User: A tryptophan sits on a loop beside an arginine-rich helix in a DUF6197 family protein from Streptomyces. I want to understand how an antibody Fv can fit this site.

The target sequence: MAPDEVLRKAATIIDRDGHNKYGSFAWPPPGDPNADSARIQPVEEAGRSAPVSATGAIERAAWGTVMEFALSTPNFDAQYAQCLQAQNYFLRWVRRNCAIWDVSSWNDDRDTTAEDVARALRQAARDWPAWSAAARA

The starting Fv: VH: QVQLQESGPGLVKPSETLSLTCSVSGASISSGASIWIRQPAGKGLEWIGRFSPFAKPLYNPSLRSRVTMSVDTSKNQFSLKLTSVTAADTAVYYCARLDSYLGEFGVFDYWGQGTLVTVSS VL: DIQMTQSPATLSASVGDRVSITCRASQSISEYLAWYQQKPGKAPKLLIYKASTLQSGVPSRFSGSGSGSEFTLTISSLQPDDFAIYYCQQGPYSPKTFGQGTKVEIK

The predicted pose of the binder on its target:
């Protein structure tokens, strides 16, 4: 997958699964878990489906889960370079378009909304063809 | 190519509001970051603030209580308001943009020509 | 805020001289330093970004060096067109900050 395809998927993931601040995915869940230790490990399921940061959304677009659990996926190596390329491109896009030095600072800003993140990911995807052409020149 | 042009009154009375507009051609202000920078006569450059369609406006803490930036996407323009001005606000005001591939390095590669604003009775 | 300190404030030189301007950041900015040239009545013009990369159209007599917190702009053989004010600027931090400027003038 090229960076624009990864970023479009990441935006859809934000819309579907929700947005998270201060971590790649939402964990632990709020409240008092009624968990008996006999249940399936919920943290790995949260990696696949809980609200995500922009970074976590890109990872879930690449592997179906976040980096913490991606090593055990059958596609880890094949998708690793594509995930990093999309993350590096999005970092550079945030610097240019938001004038904020890193993605986590932008993502975690008190006033950044899920709509802002999804819109940024989609615009970065739209900008990729021009960026890619200029970088090769 | 991308071109920036400042416009607005050259003279503003003390305690009033300074208002400037930057007209952009050759690029859409719906992407990239839009910046105001000022320079008092014979002095250095001071970054005022940044507007982005993808983040809240960010202002220099030294001016934050008096500064507002806004956009008019239909006219492809962005604007600066600085309230309660004094003689210390007399400067050349520049608009600038980060919508080139150099923006990832935090540099300003598109500048307007600048407009002098004098604060005087 | 990151303070950017330039030295010297004024540099008197003759055409053909090799001149250097130093810029120091109050904390590390890695390699993300820019140099601008400003002539009277004009907007600043970007000369160098990423400490040492020349902007397109900038003469090769200009060079930049440094990383971390200390940086240098060098003009290897000063030309009449190079008499101007030079500013450094850090990229990573907000508010973006500039050095106080160095005026290069005719001796």
């Amino acid at each position: 997958m090229a960076p624009d395809e990864v970023l479009r998927k990441a935006a859809t993931i934000i819309d579907r699964d929700g947005h998270n601040k201060y971590g790649s995915f939402a964990w632990p869940p709020p409240g008092d878990p009624n968990a008996d230790s006999a249940r399936i490990q919920p943290v790995e399921e949260a990696g696949r489906s809980a609200p995500v940061s922009a970074t976590g959304a890109i990872e879930r677009a690449a592997w179906g889960t976040v980096m913490e659990f991606a090593l055990s996926t059958p596609n880890f190596d094949a998708q690793y370079a594509q995930c990093l390329q999309a993350q590096n491109y999005f970092l550079r896009w945030v610097r240019r378009n938001c004038a904020i030095w890193d993605v986590s600072s932008w993502n975690d800003d008190r006033d950044t909304t899920a709509e802002d993140v999804a819109r940024a990911l989609r615009q970065a995807a739209r900008d990729w063809p021009a960026w890619s052409a200029a970088a090769r020149a | 190519q991308v071109q920036l042009q400042e416009s607005g009154p050259g003279l503003v009375k003390p305690s009033e509001t300074l208002s400037l507009t930057c007209s952009v051609s050759g690029a859409s202000i719906s992407s990239g970051a839009s910046i105001w920078i000022r320079q008092p006569a014979g002095k250095g450059l001071e970054w005022i603030g940044r507007f982005s369609p993808f983040a809240k406006p960010l202002y220099n803490p030294s001016l934050r209580s008096r500064v507002t930036m806004s956009v008019d996407t239909s006219k492809n323009q962005f604007s600066l308001k600085l309230t309660s001005v004094t003689a210390a606000d007399t400067a050349v005001y520049y608009c600038a943009r980060l919508d080139s591939y150099l923006g990832e390095f935090g540099v300003f590669d598109y500048w307007g020509q600048g407009t002098l604003v004098t604060v005087s009775s | 805020d990151i303070q950017m300190t330039q030295s010297p404030a004024t540099l008197s030189a003759s055409v053909g001289d090799r001149v250097s301007i130093t810029c120091r950041a109050s904390q590390s900015i890695s390699e993300y330093l820019a140099w601008y040239q400003q002539k009277p009545g004009k907007a600043p013009k970007l000369l160098i970004y990423k400490a040492s990369t020349l902007q397109s159209g900038v003469p090769s007599r200009f060079s930049g060096s440094g990383s971390g917190s200390e940086f240098t702009l060098t003009i290897s053989s000063l030309q009449p067109d190079d008499f101007a004010i030079y500013y450094c600027q850090q990229g990573p931090y907000s508010p973006k900050t500039f050095g106080q400027g160095t005026k290069v003038e005719i001796k």

Expert: HC and LC mark the antibody's heavy and light chains, each numbered sequentially, and residues without a chain label belong to the target. All structures and binding changes here are computed, with none measured at the bench. That tryptophan, W101, starts out against LC Y32 and LC P92, while the heavy chain covers the neighbouring stretch and nearby helices.

User: What does HC F54L+S100N do?

Expert: Predicted affinity decreases, so the starting design remains the incumbent. HC F54, in CDR-H2, lies against W93, N97, R119, A120 and Q123, and its backbone hydrogen-bonds to W106. HC S100, in CDR-H3, only grazes R96. The variant has no reliable modelled pose. Leucine may fill less of the space than the flat aromatic ring, but either swap could be responsible.

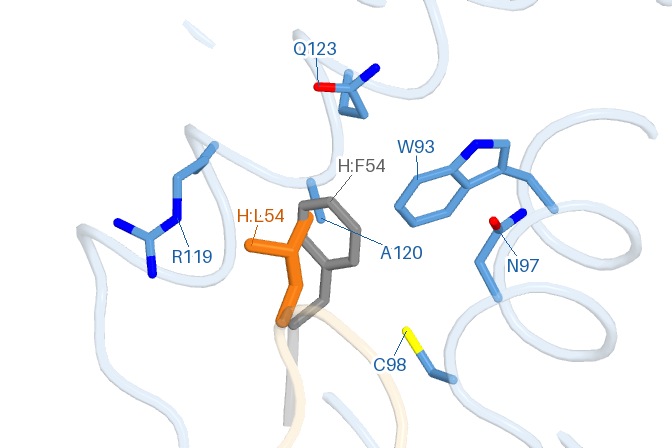
HC F54L near W93, N97, R119 and Q123, with the old side chain gray, the new one orange and the target's residues blue. In every panel, a dashed line is a polar contact in that particular model; the text follows the consensus of the predictions, so the two can differ.

User: How about HC A33V?

Expert: This design comes out ahead in the prediction and becomes the incumbent. The alanine in CDR-H1 hardly reaches R96, N97 and A99, whereas valine rests against N97, C98 and A99. Its two extra methyl groups probably fill a small gap, outweighing the contact HC R50 loses with C98.

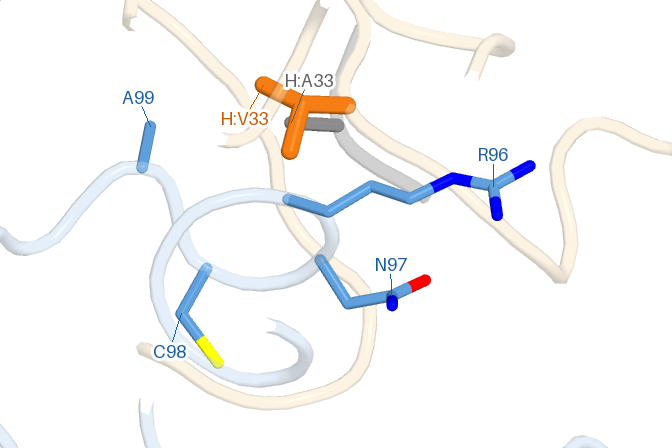
HC A33V with R96, N97, C98 and A99.

User: With valine in place, what about HC S52W+E104D?

Expert: Predicted affinity decreases sharply, and both swaps are dropped. HC S52, in CDR-H2, hydrogen-bonds to the backbone of N97 and touches C98. HC E104, in CDR-H3, lies along R92 and forms a salt bridge with it. No dependable pose emerges for the variant. Tryptophan may be too bulky for the serine's place, and aspartate, one carbon shorter than glutamate, may fall short of R92.

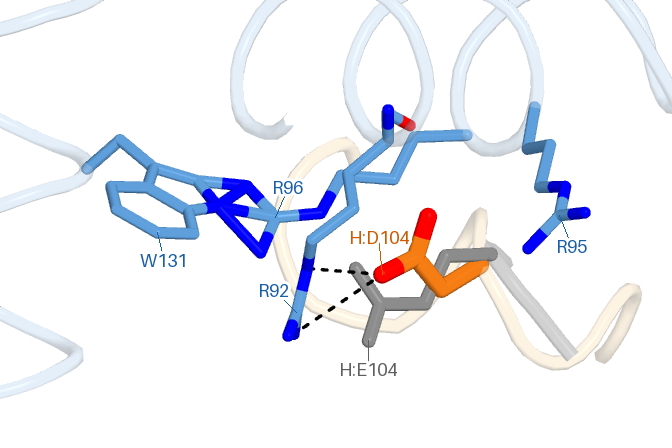
HC E104D with R92, R95, R96 and W131.

User: And HC L58G+Y101R?

Expert: It comes out far ahead in the prediction, making it the new incumbent. HC Y101, in CDR-H3, leans on W131 and A134 and hydrogen-bonds to the backbone of A130, but the arginine merely brushes R96. HC position 58, in CDR-H2, has no lasting target contact as leucine or glycine. Elsewhere, HC A55 gains contact with C98 and HC F54 loses contact with N97. These contacts do not explain so large a gain. Glycine might let CDR-H2 settle differently, but neither swap can be credited alone.

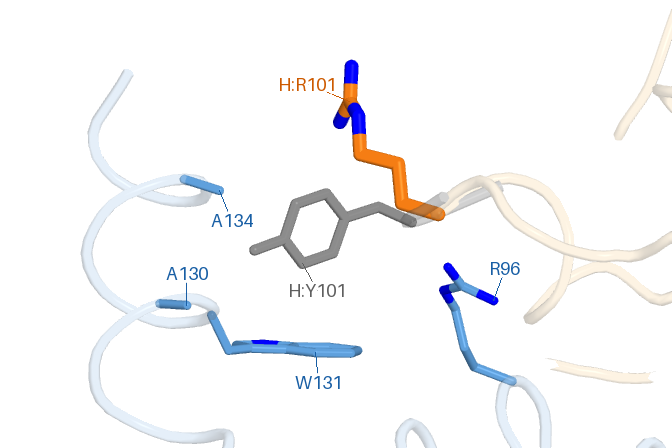
HC Y101R with R96, A130, W131 and A134.

User: What happens with HC S100P + LC P92F?

Expert: The design falls far behind in the prediction and is set aside. In the incumbent, the backbone of HC S100 hydrogen-bonds to R96, and LC P92, in CDR-L3, sits against W101. The variant's placement is uncertain. Adding proline to one loop and removing it from another could reshape both, and phenylalanine may crowd W101.

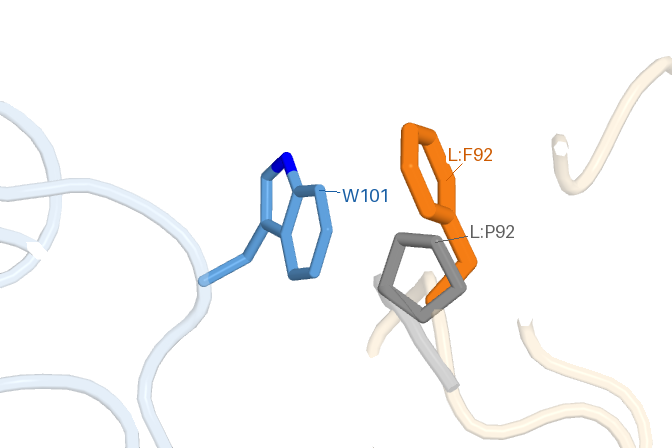
LC P92F beside W101.

User: How does HC S52T+F54L fare?

Expert: There is a large decrease in predicted affinity, so the incumbent stays. The swaps alter the serine bonded to N97 and the ring lying among W93, R119, A120 and Q123, and no trustworthy pose results. Threonine keeps a hydroxyl, but its added methyl may not fit so near the target's backbone. The loss of the ring could equally account for the result.

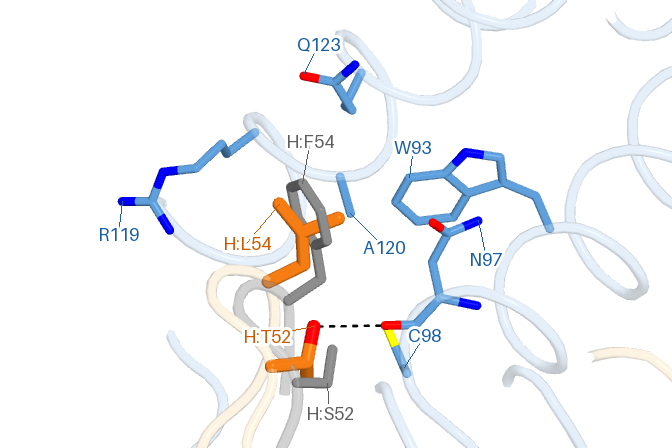
HC S52T+F54L with W93, N97, C98, R119, A120 and Q123.

User: What about HC S52I+K56N?

Expert: Again predicted affinity decreases steeply, and neither swap is kept. HC K56, in CDR-H2, touches D111 and forms a salt bridge with D116, a charge pairing that neutral asparagine cannot supply. Isoleucine has no hydroxyl to offer the backbone of N97. Both losses are plausible causes, though the variant has no clear pose to check them against.

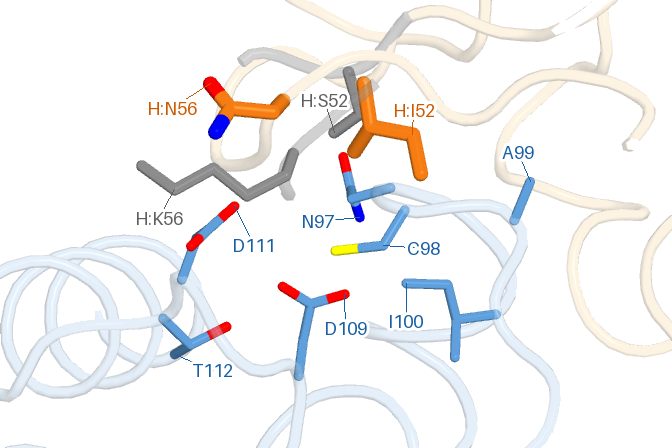
HC S52I+K56N, laid onto the earlier design's pose, with N97, C98, D109 and D111.

User: And HC R101S + LC Y32I?

Expert: Predicted affinity is essentially unchanged, and the incumbent holds. Serine gives up the arginine's faint contact with R96, while isoleucine in CDR-L1 lies against W101 as the tyrosine does. Unless the effects cancel, this suggests that the arginine itself contributes little and that W101 accepts a nonaromatic, hydrophobic neighbour here.

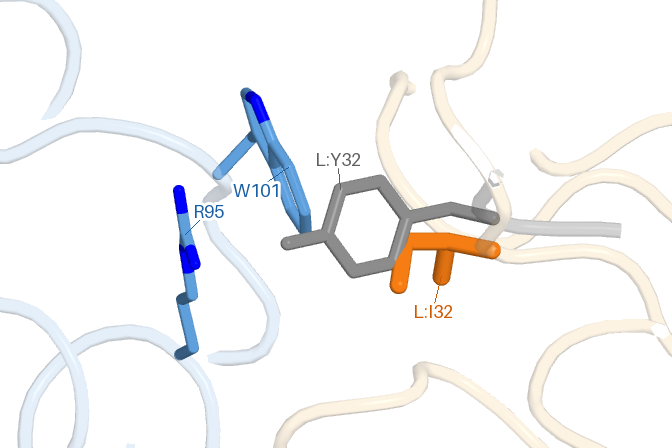
LC Y32I with R95 and W101.

User: What comes of HC F54L+S100P?

Expert: It lands far behind in the prediction and is discarded. The ring against W93 and its neighbours is gone, and proline constrains the backbone that bonds to R96. The modelling finds no convincing pose. Each swap also loses with other partners, which casts suspicion on both without isolating either.

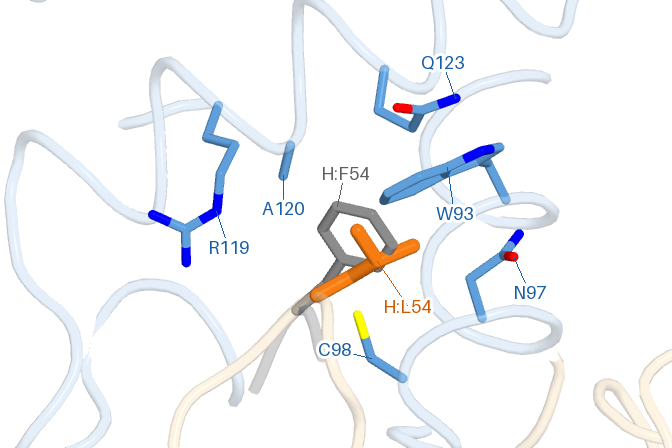
HC F54L with W93, R119, A120 and Q123.

User: What does HC L98R do by itself?

Expert: Predicted affinity decreases greatly, so leucine stays. At the base of CDR-H3, it only skims R96 and A99. Arginine adds a hydrogen bond to the backbone of R95 and presses against A99, but HC V33 loses C98 and HC R50 loses I100. The long, charged side chain probably disturbs the neighbouring fit, and it also brings positive charge toward an arginine-rich helix. A new hydrogen bond need not mean a better interface.

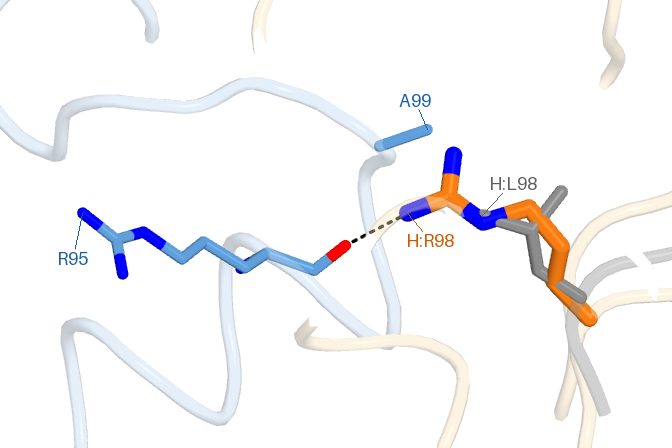
HC L98R with R95 and A99.

User: How about HC A55F+E104I?

Expert: This pair comes out well behind in the prediction, by a large margin, and is not carried forward. HC A55 nestles against C98, where phenylalanine may lack room, and isoleucine cannot reproduce the salt bridge between HC E104 and R92. With no settled pose for the variant, both explanations remain inferences.

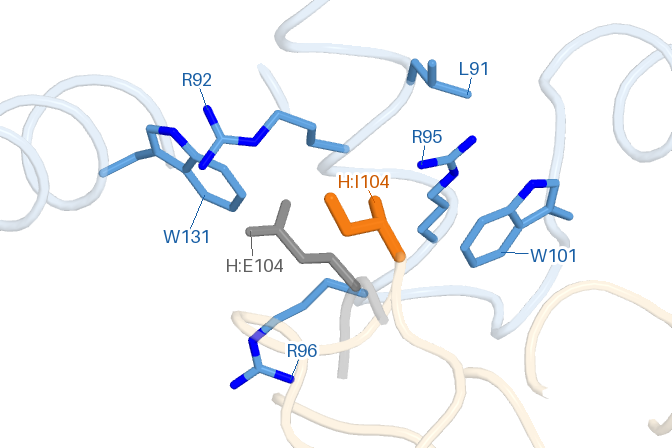
HC E104I, laid onto the earlier design's pose, with R92, R95, R96 and W101.

User: And HC S31G?

Expert: The prediction is about level, leaving the incumbent in place. This CDR-H1 serine makes no consistent target contact, and glycine only just reaches N97, so the hydroxyl seems dispensable.

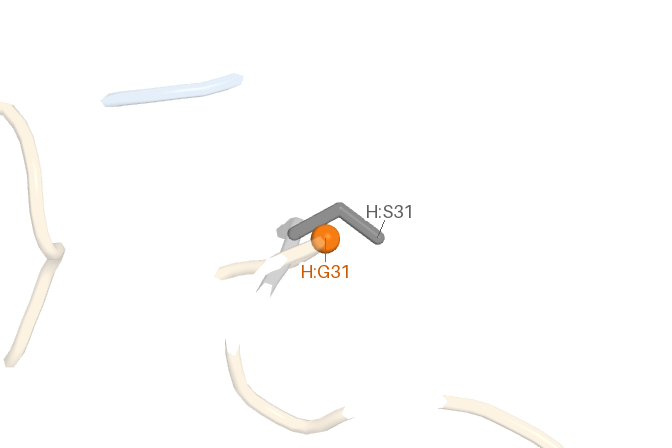
HC S31G, with no target residue close enough to be drawn.

User: What about HC G32R+R101H?

Expert: Predicted affinity decreases, and the incumbent is retained. HC G32, in CDR-H1, lightly touches R96 and N97, and arginine there puts a positive charge close to R96. Histidine at HC position 101 grazes R96 much as its predecessor does. Charge repulsion is therefore the likelier cause, although the swaps are not separated.

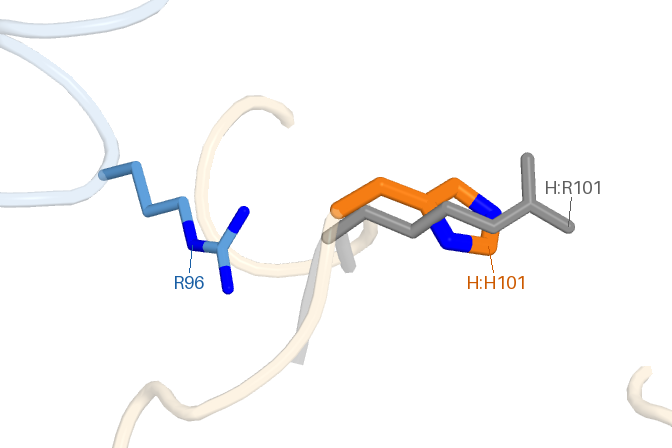
HC R101H beside R96.

User: How does HC S31G + LC G91A fare?

Expert: Predicted affinity increases, and this design takes over as the incumbent. HC position 31 has no stable contact before or after. In CDR-L3, LC G91 scarcely meets W101, while alanine sits against it. Since HC S31G alone makes little difference, the gain probably comes from the new methyl group on the tryptophan.

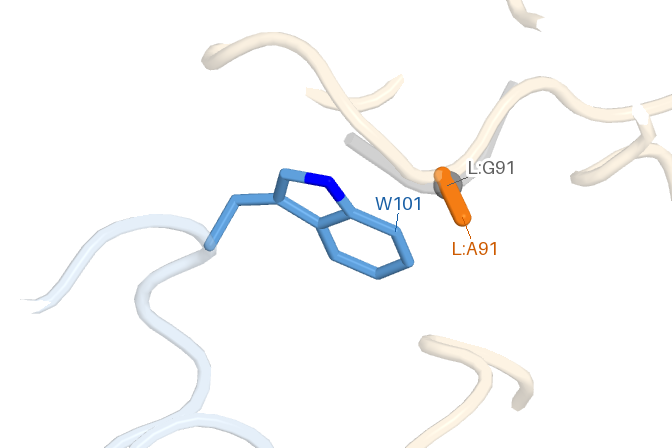
LC G91A beside W101.

User: Which design is best overall, and what does this target want?

Expert: The best carries HC S31G+A33V+L58G+Y101R and LC G91A. It is far ahead of the start in the prediction, and its interface is modelled with confidence.

Its sequence: VH: QVQLQESGPGLVKPSETLSLTCSVSGASISGGVSIWIRQPAGKGLEWIGRFSPFAKPGYNPSLRSRVTMSVDTSKNQFSLKLTSVTAADTAVYYCARLDSRLGEFGVFDYWGQGTLVTVSS VL: DIQMTQSPATLSASVGDRVSITCRASQSISEYLAWYQQKPGKAPKLLIYKASTLQSGVPSRFSGSGSGSEFTLTISSLQPDDFAIYYCQQAPYSPKTFGQGTKVEIK

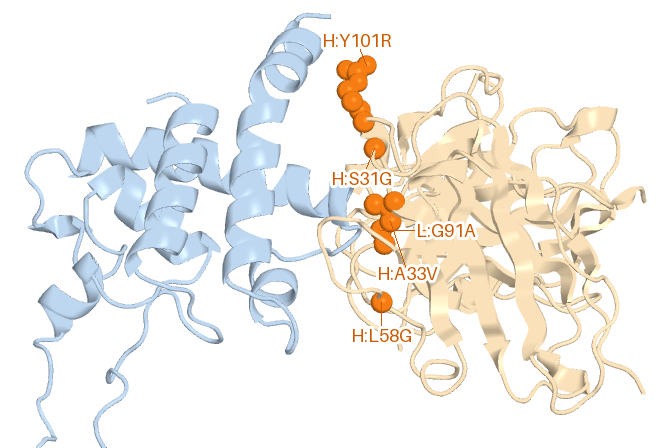
The whole final complex, with the target pale blue, the binder pale orange and the side chains that differ from the start as orange spheres.

The predictions favor a close fit along N97 to I100, with valine at HC 33, a small hydroxyl at HC 52, alanine at HC 55, and HC R50 bonded to the backbone of C98. They favor keeping the HC F54 ring among W93, R119, A120 and Q123, along with two charge pairs, HC K56 with D116 and HC E104 with R92. Support for HC 52, 54, 55, 56 and 104 comes from contacts and paired swaps, so their individual importance is less certain.

W101 appears to suit hydrophobic company from LC Y32, LC A91 and LC P92, while HC 31 and HC 101 seem tolerant of change. The predictions argue against arginine at HC 98, and more tentatively against positive charge at HC 32, bulk at HC 52 or HC 55, and proline at HC 100, whose backbone bonds to R96.